# Side-chain changes in a minibinder against major sperm protein

The target was major sperm protein from Spiruromorpha, a protein whose filaments drive the crawling of nematode sperm. Its binding site spanned several strands and their adjoining loops, where hydrophobic side chains lay among charged residues and exposed backbone groups.

Target sequence: MAKVPAVKLRDGMKMEPGLLCWHVSGGIQKLFLTNQSKERRAIKIKCSDNRLYRVSSVFNILEPGETIGIDIVRQNGGSKPDKMLFLWTKAEKSDTNASKLFDKFSSYPMLVLPLIVNNPTD

Starting minibinder, 80 residues: GLTKKQLAELLVYKFQSMDVAKKTPDQIIKELFDFYKDLREENGKAKEKSDAQKLDIVKQVFRVFYDVYKKDPEAVKPNN

Predicted starting complex, target first:
Amino acid sequence: MAKVPAVKLRDGMKMEPGLLCWHVSGGIQKLFLTNQSKERRAIKIKCSDNRLYRVSSVFNILEPGETIGIDIVRQNGGSKPDKMLFLWTKAEKSDTNASKLFDKFSSYPMLVLPLIVNNPTD
Amino acid sequence: GLTKKQLAELLVYKFQSMDVAKKTPDQIIKELFDFYKDLREENGKAKEKSDAQKLDIVKQVFRVFYDVYKKDPEAVKPNN
Repeated sequence: MAKVPAVKLRDGMKMEPGLLCWHVSGGIQKLFLTNQSKERRAIKIKCSDNRLYRVSSVFNILEPGETIGIDIVRQNGGSKPDKMLFLWTKAEKSDTNASKLFDKFSSYPMLVLPLIVNNPTD
Repeated sequence: GLTKKQLAELLVYKFQSMDVAKKTPDQIIKELFDFYKDLREENGKAKEKSDAQKLDIVKQVFRVFYDVYKKDPEAVKPNN
């Protein structure tokens, strides 16, 4: 029947789950991000609606093999779809501040997380 | 039945498996919707979703990935 879905991967980055469903009343859900590569990586999270969604940490550094949990908080409101983008780049051994590794005008590999809204249940 | 997490991952997987460049938006939405309708969800005590509710979810997934695809086709391809 249906196979277990593939966890989204790109160049040794793994994101679980691949999509978050929300009720319009909002709440908190957790996303897990794993660096499966052999290089140290800095992460930047972008969101299509920063008034509706907040994350626990916008910038992160992941060591090889490390998994971090990211809390995502949604406000009450709206029923439109949104998305988060998880950009990454290589961090050198001496890098300790991920925010300095992302240039506004550069392009980075990314994972896309859909943020969708279910209709209310009775 | 499938959990909400498993369902979400299957919808994402289905979108990523399509040759989006060779399909219209309506074709993509229809394929996602048909795929979703063949799945069995774990509902517990909640009412089963109507076709309209399923189509709404499908359209939301489509909107997210298609908007990204138009700007950066590589961002929506499978990583493996």

At the start, the binder's first helix rested against target P5, P17 and L19. Its third helix covered target P81, K83, V112, P114, I116 and V117, and the loop beyond reached target L9, R10 and M110.

Every structure and binding effect here was computed rather than measured. Each mutant was made from the running best, initially the starting design, and compared with it. All changes were in the binder.

1. Q60M greatly reduced predicted binding. In the third helix, binder Q60 had nestled against target P81, I116 and V117 and hydrogen-bonded to the V117 backbone. Methionine has similar reach but no amide, so losing that bond was a plausible cause, although the mutant could not be placed reliably on the target.

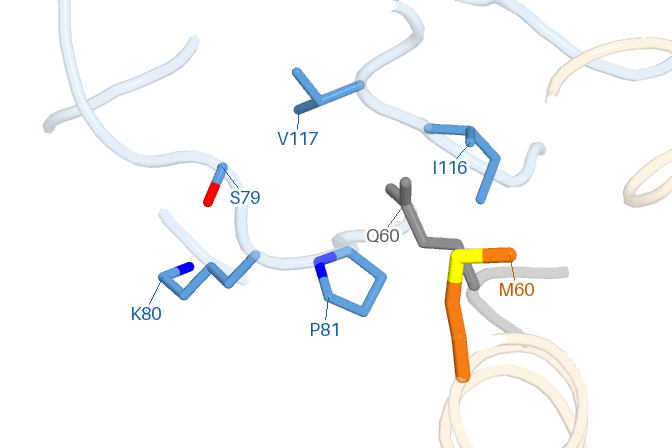
Q60M is shown near target P81, I116 and V117, with the old side chain gray, the new one orange and target residues blue. The close-ups each come from a single predicted structure, whose polar contacts are dashed; the description keeps to bonds found in a majority of the models.

2. E74W scored below the running best. Binder E74, in the loop after the third helix, had only grazed target R10, and the mutant's binding position was uncertain. Tryptophan may have been too bulky there, or the negative charge may have been useful near arginine.

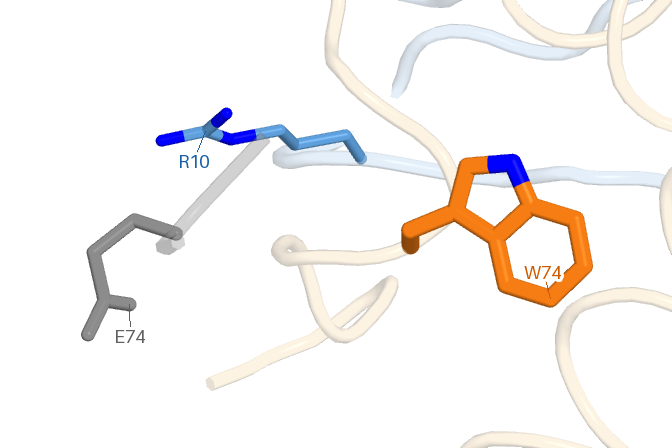
E74W is shown beside target R10, with the mutant overlaid on the earlier design's pose.

3. L10D/Q60M was disfavored by the calculation. Binder L10, in the first helix, had leaned on target P5, so aspartate put a charge at a nonpolar contact, while methionine again removed the amide of binder Q60. No dependable arrangement emerged, and the aspartate's own effect remained unclear.

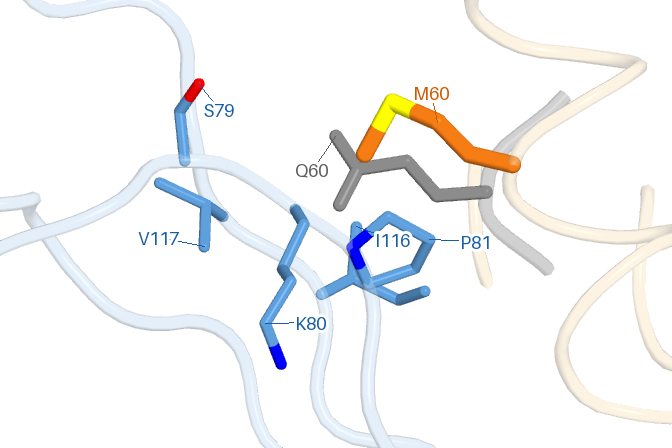
The Q60M change is shown with target K80, P81, I116 and V117.

4. F65M greatly improved predicted binding and became the running best. The ring of binder F65, in the third helix, had lain against target V112 and P114, whereas methionine just brushed P114. Elsewhere, binder K5 gained contact with target L19 and C21, and binder V12 lost contact with L19. A slimmer, flexible side chain may have let the helices settle differently, since local packing alone did not explain the gain.

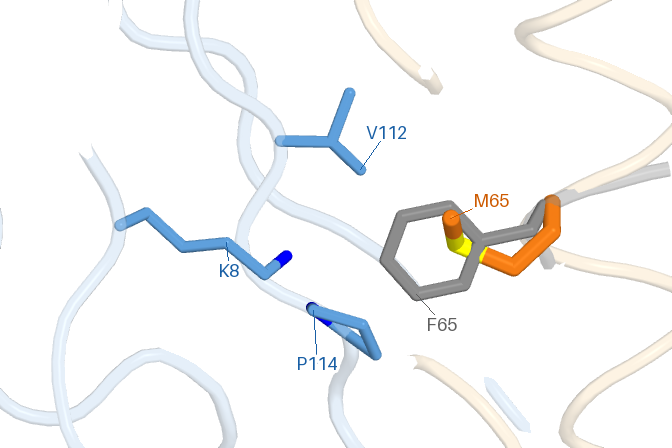
F65M is shown near target K8, V112 and P114.

5. A75L was predicted to impair binding severely. Binder A75, a loop residue, had sat against target M110, and with leucine the model found no trustworthy placement. Both side chains are hydrophobic, so the likelier problem was a lack of room.

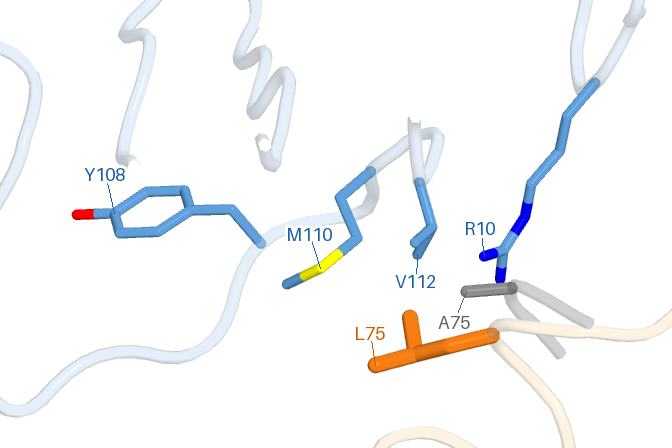
A75L is shown among target R10, Y108, M110 and V112.

6. R63T scored above the running best and was carried forward. Both side chains touched target P81 from the third helix, but the first helix gained contacts: binder K4 with target N118, binder A8 with target I116, and binder E9 with target L19. Removing a long, positive side chain near target K80 may have eased the approach.

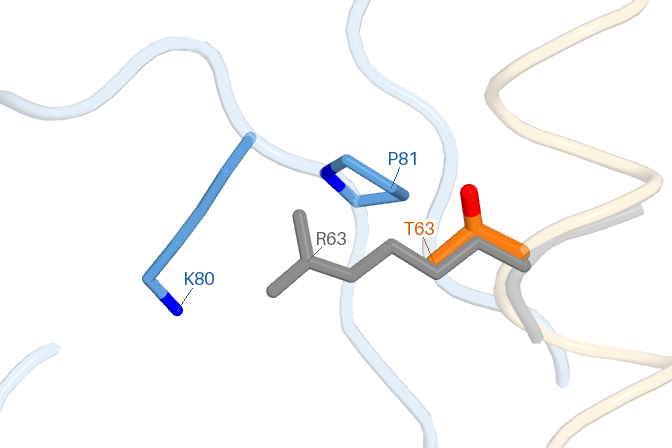
R63T is shown beside target K80 and P81.

7. D67S/E74Y made the binder far less likely to bind, by the model. In the third helix, binder D67 had formed a salt bridge with target K83, where serine offered only a hydrogen bond. Tyrosine made fuller contact with target R10, while binder K4 and K5 lost packing. Giving up acids beside two basic target residues probably hurt, though neither change was tested alone.

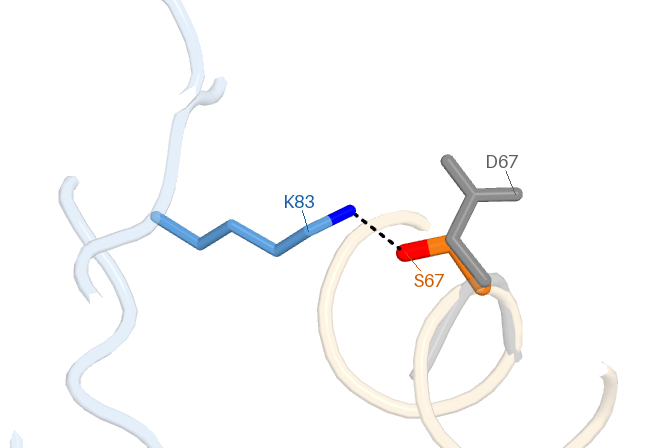
The D67S change is shown beside target K83.

8. K4D/K5Q was favored by the calculation, and both changes were kept. Binder K4 had touched target C21 and hydrogen-bonded to target N118, while aspartate only skimmed them. Binder Q5 retained the lysine's contacts with target L19 and C21, adding L20 and a hydrogen bond to the C21 backbone. Binder E9 also bonded to the backbone of target G18. These bonds may have outweighed the lost contacts, but the credit belonged to the pair.

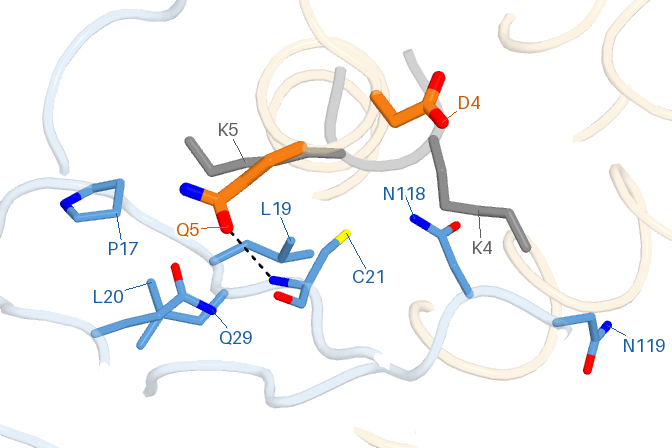
K4D and K5Q are shown with target L19, L20, C21 and N118.

9. Y13V left predicted binding essentially unchanged, so the running best stood. From the first helix, binder Y13 had covered target P5, A6 and V7 and hydrogen-bonded to the backbone of target K8. Valine scarcely reached P5. Either those contacts contributed little, or a new backbone bond between binder N80 and target L9 compensated.

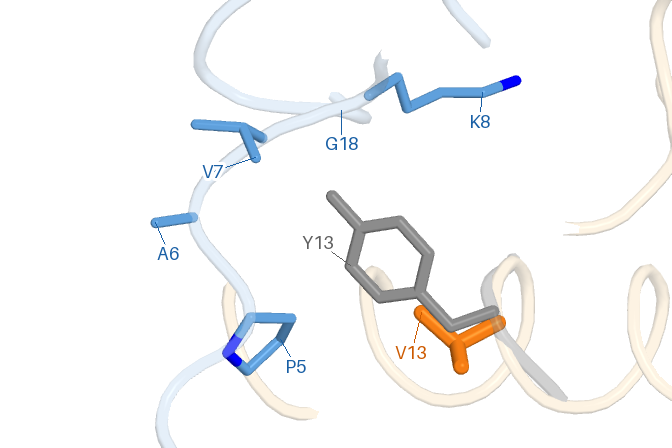
Y13V is shown near target P5, A6, V7 and K8.

10. Y13W/K49R scored far below the running best. Of the tyrosine's partners, tryptophan retained only target P5. Binder K49, in a loop, had hydrogen-bonded to target N118, and arginine bonded to that residue's backbone. Binder Q5 lost its packing against target L20 and C21, suggesting that one or both larger side chains had shifted the first helix.

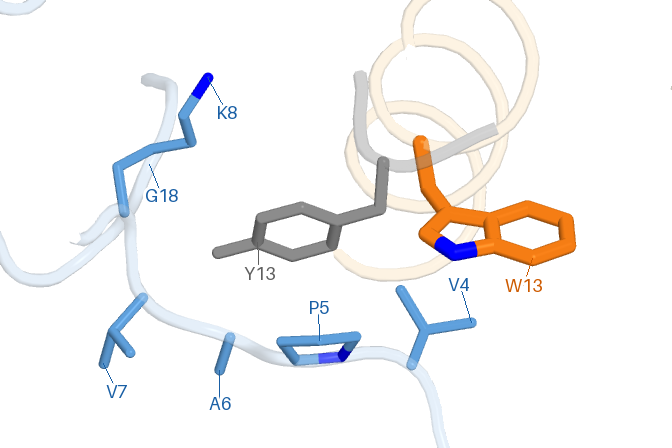
The Y13W change is shown near target P5, A6, V7 and K8.

11. Q6V made no appreciable difference to predicted binding and was not kept. Binder Q6 had rested on target P5, whereas valine found no lasting partner. That first-helix contact appeared dispensable, though a new bond from binder Q53 to the backbone of target P120 may have offset its loss.

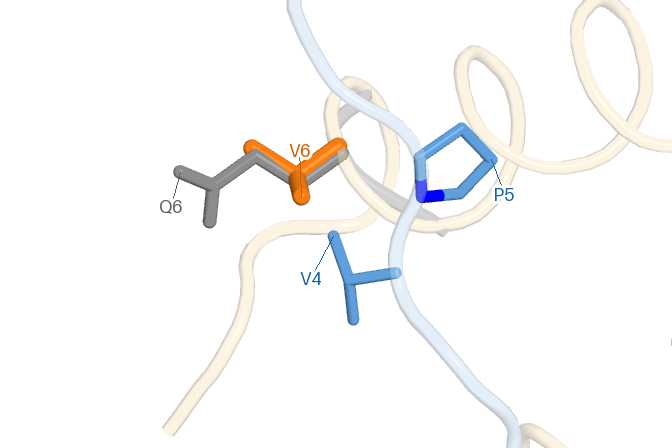
Q6V is shown beside target V4 and P5.

12. L2A/E74D scored about level with the running best, which stayed in place. Alanine gave up the contact between binder L2 and target K3. Aspartate preserved the negative charge at binder position 74, and its backbone hydrogen-bonded to target R10. The two effects were either small or offsetting.

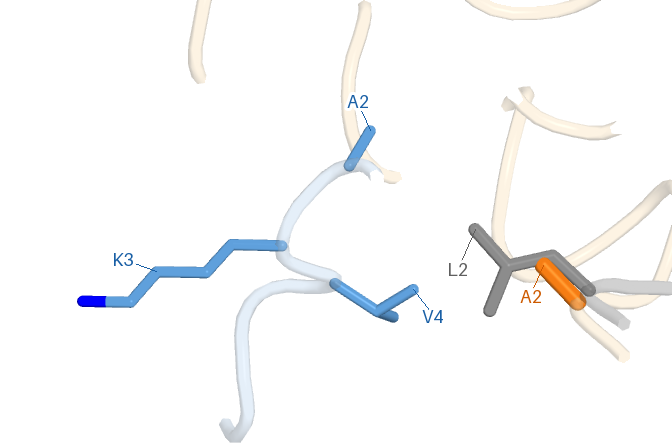
The L2A change is shown with target A2, K3 and V4.

13. Y13H/Q60V was strongly disfavored by the calculation. Both original residues had hydrogen-bonded to the target backbone, at K8 and V117 respectively, and the mutant had no well-defined placement. Since binder position 13 had tolerated valine, suspicion fell mainly on losing binder Q60, without excluding a cost from histidine.

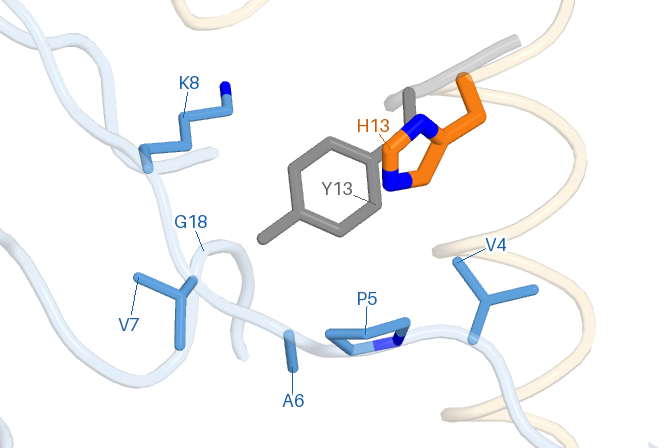
The Y13H change is shown near target P5, A6, V7 and K8.

14. With Q60M/V68L, predicted binding was sharply reduced. Binder V68 had fitted against target K83 and V112, but the modelled complex was too uncertain to reveal what leucine did there. Removing the binder Q60 amide, already costly alone, could have accounted for the result.

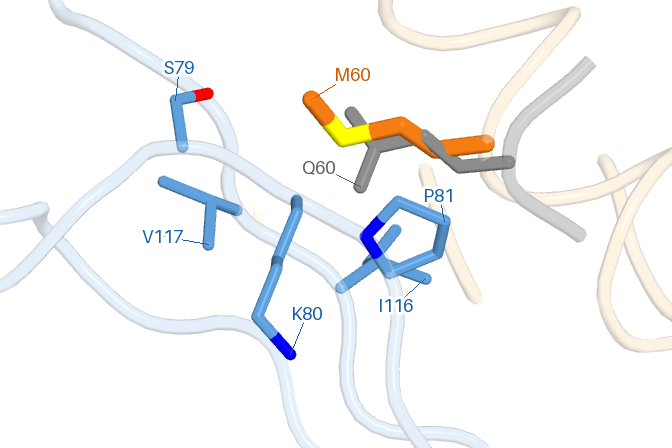
The Q60M change is shown beside target P81, I116 and V117.

15. Q60M/V64L was predicted to impair binding greatly. Binder V64 had been tucked against target K83 and P114, one helical turn from binder Q60. Leucine might have crowded that spot, but with Q60M present and no reliable structure, its own effect could not be judged.

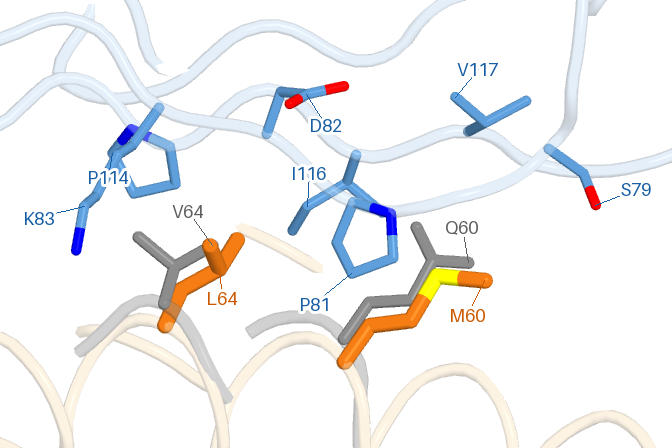
V64L and Q60M are shown with target P81, K83, P114, I116 and V117.

16. Q53F made binding much less likely, by the model. Binder Q53, in the third helix, had lightly touched target T121 and D122, while phenylalanine lay against target N119. Binder E9 lost its bond to the backbone of target G18, and binder Q5 lost contact with target L20. An aromatic ring may have suited this polar loop poorly and disturbed the first helix's fit.

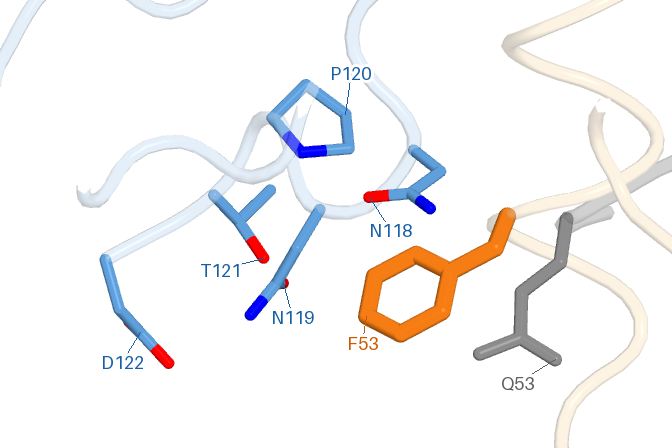
Q53F is shown along the target loop from N118 to D122.

17. L2F/Y13L was neither favored nor disfavored by the calculation and was not carried forward. Phenylalanine extended the contact with target K3 to A2 and V4, while leucine at binder position 13 kept none of the tyrosine's contacts. As with Y13V, the tyrosine appeared replaceable, although the added packing may have compensated.

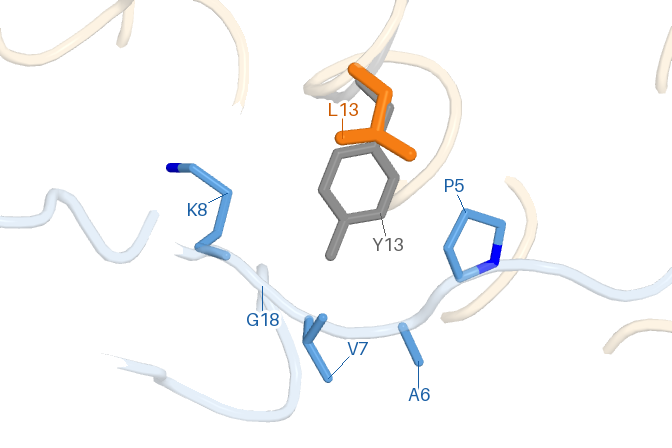
The Y13L change is shown near target P5, A6, V7 and K8.

The overall best was mutant 8, which carried K4D/K5Q/R63T/F65M. It scored far above the starting design, and its interface was predicted with confidence.

Final sequence: GLTDQQLAELLVYKFQSMDVAKKTPDQIIKELFDFYKDLREENGKAKEKSDAQKLDIVKQVFTVMYDVYKKDPEAVKPNN

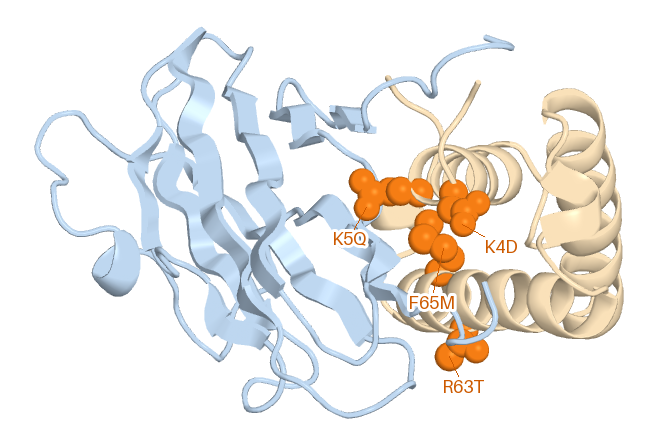
The final complex is shown with the target pale blue, the binder pale orange and the side chains that differ from the start as orange spheres.

What did this target want from a binder? The predictions favored a third helix with modest hydrophobic side chains: binder I57 and V61 on target I116, and binder V64, M65 and V68 across target K83, V112 and P114. Methionine was preferred to phenylalanine at binder position 65, and threonine to arginine at 63. Polar partners flanked this patch, with binder Q60 bonding to the backbone of target V117 and, on less direct evidence of importance, binder D67 pairing with target K83.

In the first helix, the predictions favored D4 together with Q5, in an arrangement where binder Q5 and E9 bonded to the target backbone on either side of L19. Binder positions 2, 6 and 13 accepted smaller side chains, and position 74 fared best with an acid. The calculations argued against replacing binder Q60, against removing the acids at 67 and 74 together, and against bulky hydrophobic residues at binder positions 53, 74 and 75.